A minibinder for a helical surface of a lytic transglycosylase domain

A site that mixes aromatic, aliphatic and polar side chains poses a double problem: a binder has to cover the nonpolar surface while leaving polar groups with partners or access to water. Here such a site lay on the helices of a lytic transglycosylase domain-containing protein from Candidatus Manganitrophus noduliformans. All structures and binding effects described here were predicted by computation, and none is an experimental observation.

Target sequence: MQNGLGRPILSETTPRADTLRRRRASRRFFTAAILLLFLVSSKNVEAFCFDEAGRMFAISPKLLEAIARHESRLDPEAINRNANGTYDYGLMQINSSWADHLGESIWKSLSNPCQNVKVGAWILSGCITQYGYNWTAVGCYNARSDQKRRKYERFIYRMLRSMVEMDSRSASR

Starting minibinder, 83 residues: MKETEEELRKLVRRFYDLALEQTEEAMEEGYIKNEEEFKKILKKAVRKSYAFLKAYFKEIPSEQYELLKKIMEEEMKKEGLSD

Modelled complex:
Amino acid sequence: MQNGLGRPILSETTPRADTLRRRRASRRFFTAAILLLFLVSSKNVEAFCFDEAGRMFAISPKLLEAIARHESRLDPEAINRNANGTYDYGLMQINSSWADHLGESIWKSLSNPCQNVKVGAWILSGCITQYGYNWTAVGCYNARSDQKRRKYERFIYRMLRSMVEMDSRSASR
Amino acid sequence: MKETEEELRKLVRRFYDLALEQTEEAMEEGYIKNEEEFKKILKKAVRKSYAFLKAYFKEIPSEQYELLKKIMEEEMKKEGLSD
């Protein structure tokens, strides 16, 4: 070997000191990398404006996030084409039929994740105004048929439950 | 983004019309029972639409933002929805 080296006494003292240095350096890099990943992840979610949009329209930020997770998996550039030739865009999957109502400037701004969430929250707030703050209003966000609305409501409910359960585990000791 | 007064008035009116259409649909579906409730719900819907527009234009020169607010106040007064 050797690495066929046995265990020289210099090797044991030197490896111990080098090992501690490597473990400290590795621990510092690993800790810094985790902290950086945590900070970046936290900053991206805040940049999506769920809290601000929720305050603006009196909607739970958790509900808005649950919709975004279901609609786009939090991909701010998500695009899905529909059978009728329209498409859904961004975090909240805003349908392209809204472009004429919003106007060109607001529609183009939907490439900004925060604006996409604010428009989605505004659309949902319209449903809430009509039906009340309940699951009927959530179904109104997505669907044209009663069957698709009920299915959509169940998906959002499951997503919201999953997010709440994760928060409870993080807070639980 | 530099919107003319005409463009801002058109945008404010479009968002008012969306709120109105939405409220009319709710009444047709039986969620709004009478004219008094209709006016209350419409006012709420218009306020939500205008809150969105105000937030969107807050990053624009203050004179356009103040013009937007003035147009919204004029529209609300004209439609009998003033506070």

The binder presented two helices to the site. The first ran from target H101 and L102 past W122 toward Q130 and Y131, while the second lay against target M56, F57, I106, W122 and their neighbours. Each mutant was compared with the parent sequence, meaning the best design up to that point.

The first mutant carried E3Y, near the binder's amino terminus, where the glutamate only grazed target S105. Predicted affinity was essentially unchanged, and the parent sequence was kept. The tyrosine made equally marginal contact, which probably left its ring little to contribute.

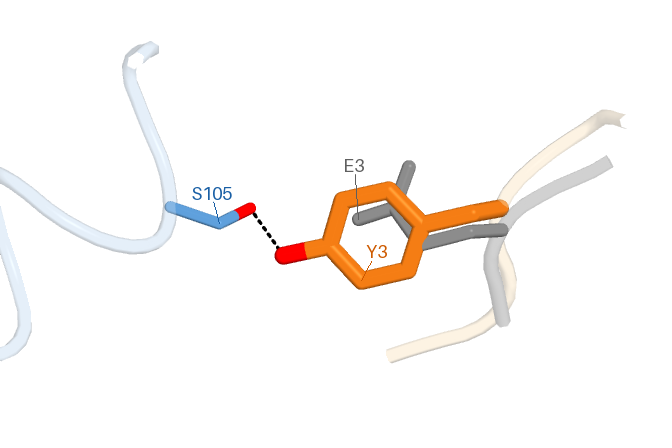
Binder mutation E3Y beside target S105, with the old side chain in gray, the new one in orange and the target in blue. Here and below, any dashes link polar atoms that lie close in one sampled model; the text follows the consensus of the predictions, so the two can differ.

F15D and E25R were made together in the first helix. Binder F15 had rested against target L102 and W122, whereas binder E25 hardly reached target Q130. The pair was predicted to be severely damaging and was discarded. No reliable bound structure emerged. Placing a carboxylate against nonpolar side chains was a likely cause, although E25R could have contributed.

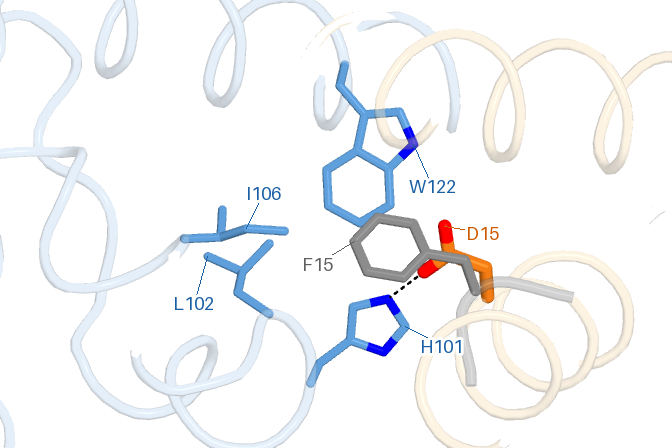
Binder mutation F15D with target H101, L102, I106 and W122.

Another mutant combined R14M in the first helix with A55P in the second. The arginine had lain against target H101, and the alanine against target M56. A large predicted loss followed, so neither mutation was retained. The binder could not be placed with confidence. Proline may have disrupted the helix, and methionine lacked arginine's charge and hydrogen bond donors, but these effects could not be separated.

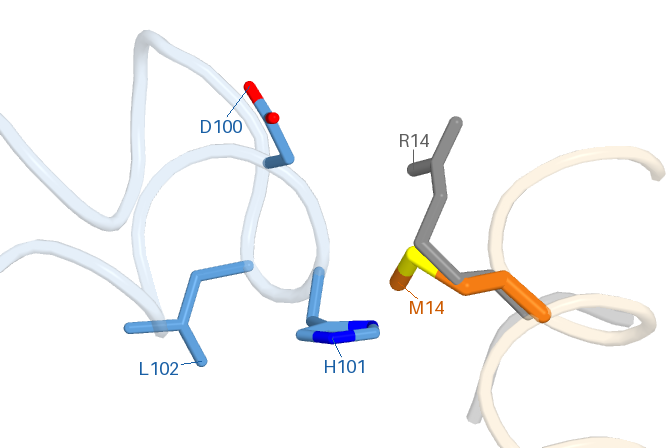
Binder mutation R14M, overlaid on the parent's pose, with target D100, H101 and L102.

Next came E3R with L18T. Binder E3 had been at the edge of target S105, and binder L18, in the first helix, had fitted against target W98, H101 and W122. The combination was predicted to be tolerated but was not carried forward. Binder R3 formed a hydrogen bond to target S105, and binder T18 formed one to target H101 while staying against H101 and W122. Contact with target W98 disappeared, as did binder K48's packing against target S125 and its hydrogen bond to T129, so gains and losses may have cancelled.

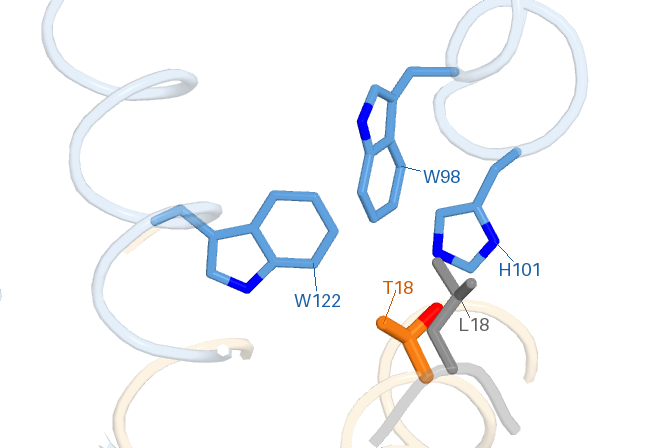
Binder mutation L18T with target W98, H101 and W122.

R14F replaced the arginine that lay against target H101, this time alongside I41K, at a second-helix position that skimmed target T129. This mutant was predicted to bind far worse and was set aside. Its position on the target was uncertain, so contacts could not show whether losing the arginine or putting a charge in place of the isoleucine mattered more.

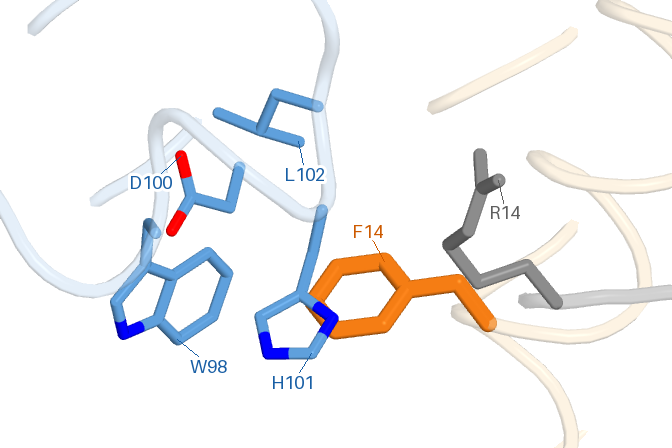
Binder mutation R14F with target W98, D100, H101 and L102.

The following mutant carried E25Q and F52K. Binder E25 had made only glancing contact with target Q130, and binder F52, in the second helix, had nestled among target F57, I106, K118, V119 and W122. The predicted loss was large, and the pair was discarded. No dependable complex emerged, plausibly because lysine brought a charge into a largely nonpolar pocket beside target K118, though E25Q was not tested separately.

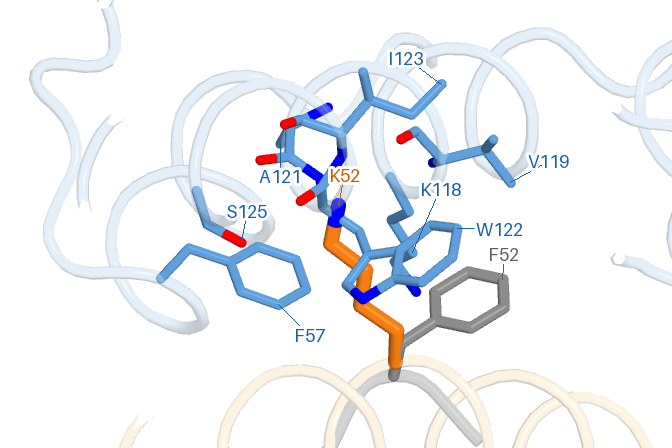
Binder mutation F52K, overlaid on the parent's pose, with target residues including F57, K118, V119 and W122.

L18H was then paired with S49G. The leucine had contacted target W98, H101 and W122, and the serine, in the second helix, had been hydrogen bonded to target W122. Predicted affinity was higher, and this mutant became the parent sequence. Binder H18 met the same aromatic residues, G49 scarcely reached target W122, and binder F52 lost contact with target F57. A flat, partly polar imidazole may have suited the aromatic cluster, or removing the serine side chain may have eased the fit, but neither mutation was tested alone.

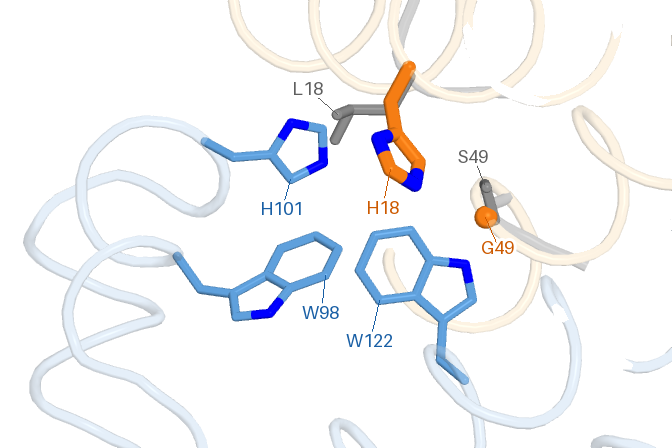
Binder mutations L18H and S49G with target W98, H101 and W122.

A26L and Y31V altered the end of the first helix and the following loop, where the alanine had touched target Q130 and the tyrosine had leaned on target Y131. The modelled interaction became much weaker, and both were dropped. Binder L26 still met target Q130, but binder V31 had no persistent partner. Binder Q22 also lost target G126, and binder E29 lost its hydrogen bond to target Y131. This end of the interface apparently loosened, through loss of the ring, crowding by leucine, or both.

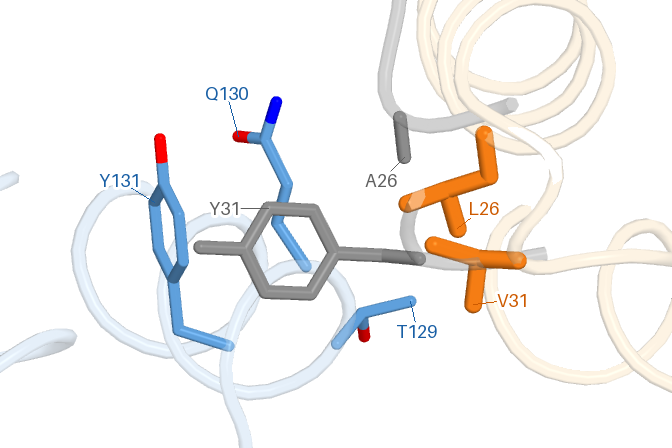
Binder mutations A26L and Y31V with target T129, Q130 and Y131.

R14E reversed the charge of a residue that both lay against target H101 and hydrogen bonded to its backbone. Predicted affinity was lower, so arginine stayed. Glutamate still touched and hydrogen bonded to H101, and binder L11 gained contact with target L102. However, binder K48 lost its packing against target S125 and its hydrogen bond to T129, and binder A55 lost target M56. A positive charge may be preferred near target D100, an inference consistent with both double mutants that removed this arginine.

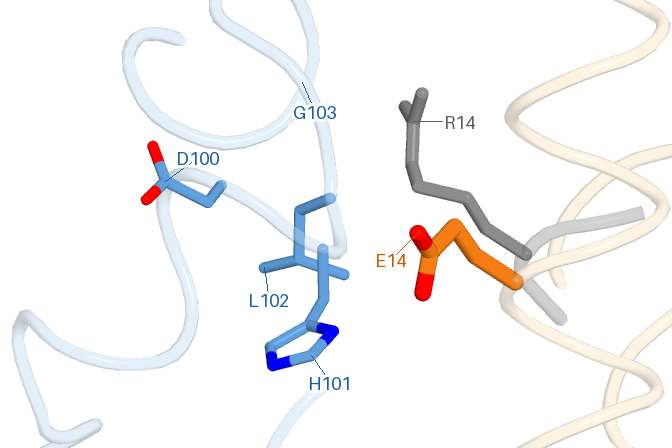
Binder mutation R14E with target D100, H101, L102 and G103.

K48N shortened a second-helix side chain that had contacted target F57 and S125 and hydrogen bonded to T129. The mutation was predicted to be advantageous and entered the parent sequence. Asparagine kept only the contact with F57, so the contacts did not explain the result. A compact, neutral amide may have been easier than a charged lysine to withdraw partly from water.

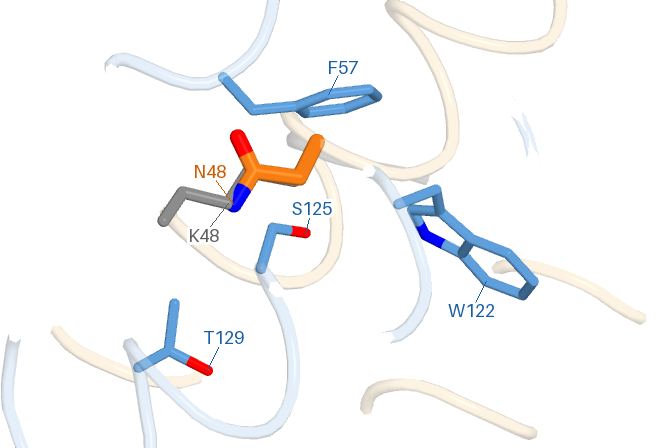
Binder mutation K48N with target F57, W122, S125 and T129.

N48I then replaced that asparagine, beside target F57, with a branched hydrocarbon. The result was a predicted loss, and asparagine was retained. Isoleucine also touched F57, binder F52 gained packing against target F57 and W122, and binder E25 formed a salt bridge to target R144. These additions did not account for the outcome. Taken with lysine, isoleucine suggested that a small polar group suited this position better than either charge or hydrophobic bulk.

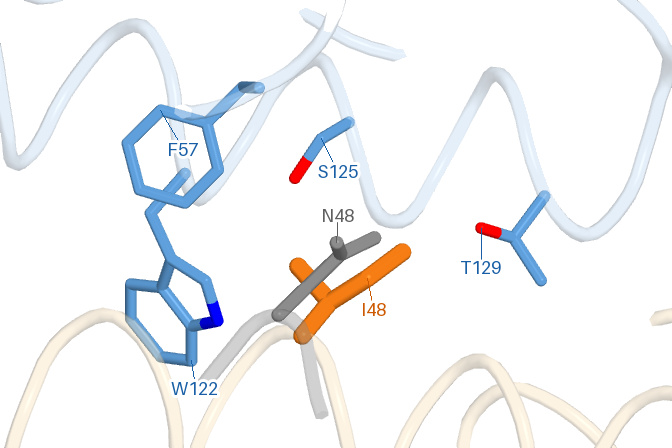
Binder mutation N48I with target F57, W122, S125 and T129.

Y56F removed the hydroxyl from a second-helix tyrosine that had hydrogen bonded to the backbone of target S105 and rested on I106. The mutant was predicted to bind about as well as the parent sequence, which remained in place. Phenylalanine lay against target S105, I106, S109 and Q115. The hydrogen bond thus seemed dispensable, perhaps because broader packing made up for it.

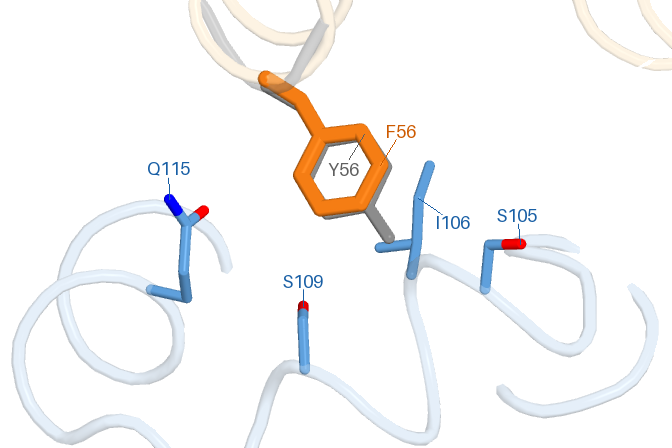
Binder mutation Y56F, with the parent overlaid on the new pose, beside target S105, I106, S109 and Q115.

A51I enlarged a second-helix residue that had only brushed target M56. It was predicted to be tolerated, without enough benefit to be adopted. Isoleucine reached target M56 and F57, and binder F52 gained contact with target W122. There was apparently room for the larger side chain, but little reward for filling it.

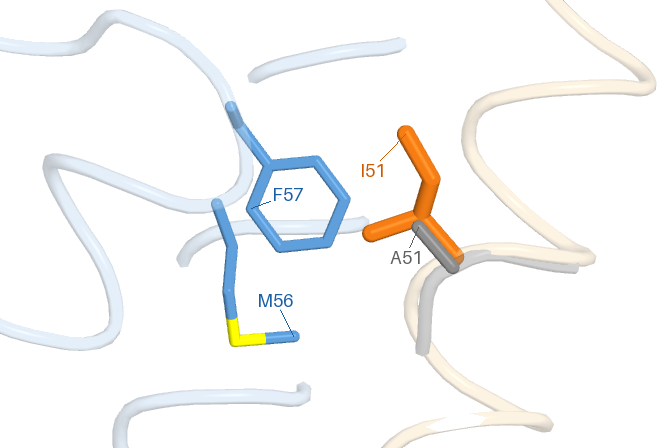
Binder mutation A51I with target M56 and F57.

F15A removed the first-helix ring that, in this parent sequence, sat against target H101 and W122. Predicted affinity fell sharply, and phenylalanine was kept. Alanine made no lasting contact with the target. Binder R14 shifted its hydrogen bond from the backbone of target H101 to that of D100, and binder F52 gained contact with target W122. Together with the mutant containing F15D, this pointed to a need for a large nonpolar group at position 15.

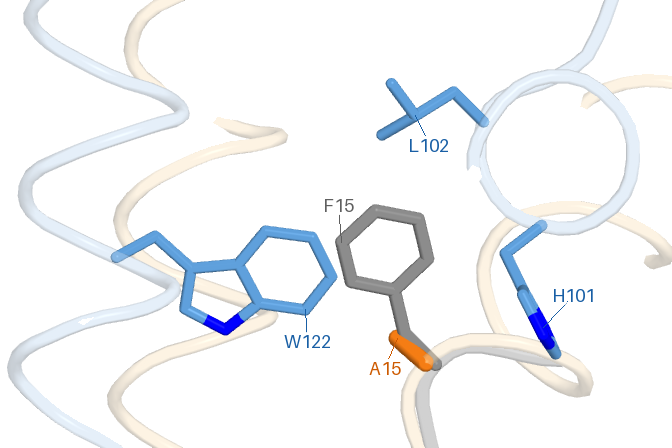
Binder mutation F15A with target H101, L102 and W122.

Y56L put an aliphatic side chain in place of the tyrosine that met target I106 and the backbone of S105. It was predicted to be strongly damaging and was rejected. Leucine touched target I106 and Q115, while binder K44 lost contact with target T129. Because phenylalanine had been tolerated without the hydroxyl, the missing feature was probably the reach and flat face of the ring.

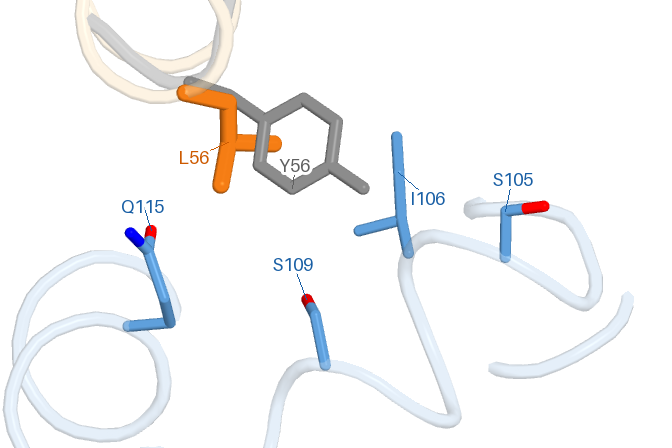
Binder mutation Y56L with target S105, I106, S109 and Q115.

E3Y was revisited together with P61H. Both positions lay in binder loops, where E3 had just reached target S105 and P61 had no stable target contact. The modelled interaction became stronger, and both mutations were kept. Binder Y3 only grazed target S105 and I106, and binder H61 had no steady partner, but binder E59 gained a hydrogen bond to target Q115. Replacing proline might have let the nearby backbone adjust. E3Y alone had been neutral only in a different parent sequence, however, so the credit remained uncertain.

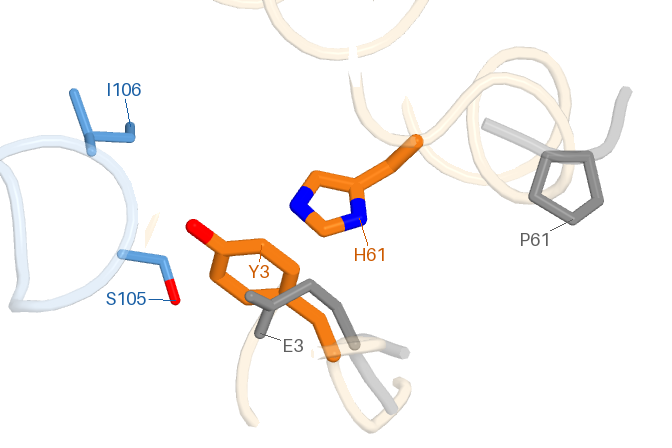
Binder mutations E3Y and P61H with target S105 and I106.

The best design overall carried E3Y, L18H, K48N, S49G and P61H. It was predicted to bind far better than the starting design, and its interface was modelled with confidence.

Final sequence: MKYTEEELRKLVRRFYDHALEQTEEAMEEGYIKNEEEFKKILKKAVRNGYAFLKAYFKEIHSEQYELLKKIMEEEMKKEGLSD

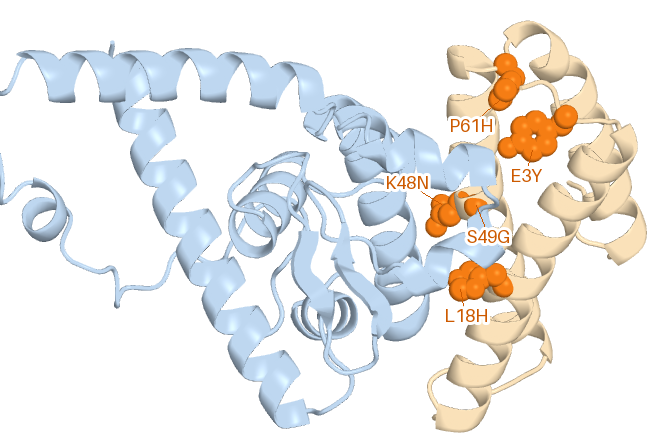
The final complex, with the target in pale blue, the binder in pale orange and the side chains that differ from the start as orange spheres.

The predictions favored a binder with aromatic side chains over the region around target W122 and I106. The clearest cases were binder F15, against target H101, L102 and W122, and a tyrosine or phenylalanine at binder position 56. Binder F52 and Y31 also appeared important, and H18 fitted against target W98, H101 and W122, although the evidence for these came from double mutants.

Around this core, the predictions favored arginine at binder position 14 and a small neutral amide at 48, with binder E29 meeting target Q130 and Y131 and binder E59 meeting target Q115 and K118. They argued against shrinking the central rings, replacing them with charged groups, or reversing the charge at position 14. Extra hydrophobic bulk at binder positions 48 and 51 brought no predicted gain, even when it added contacts.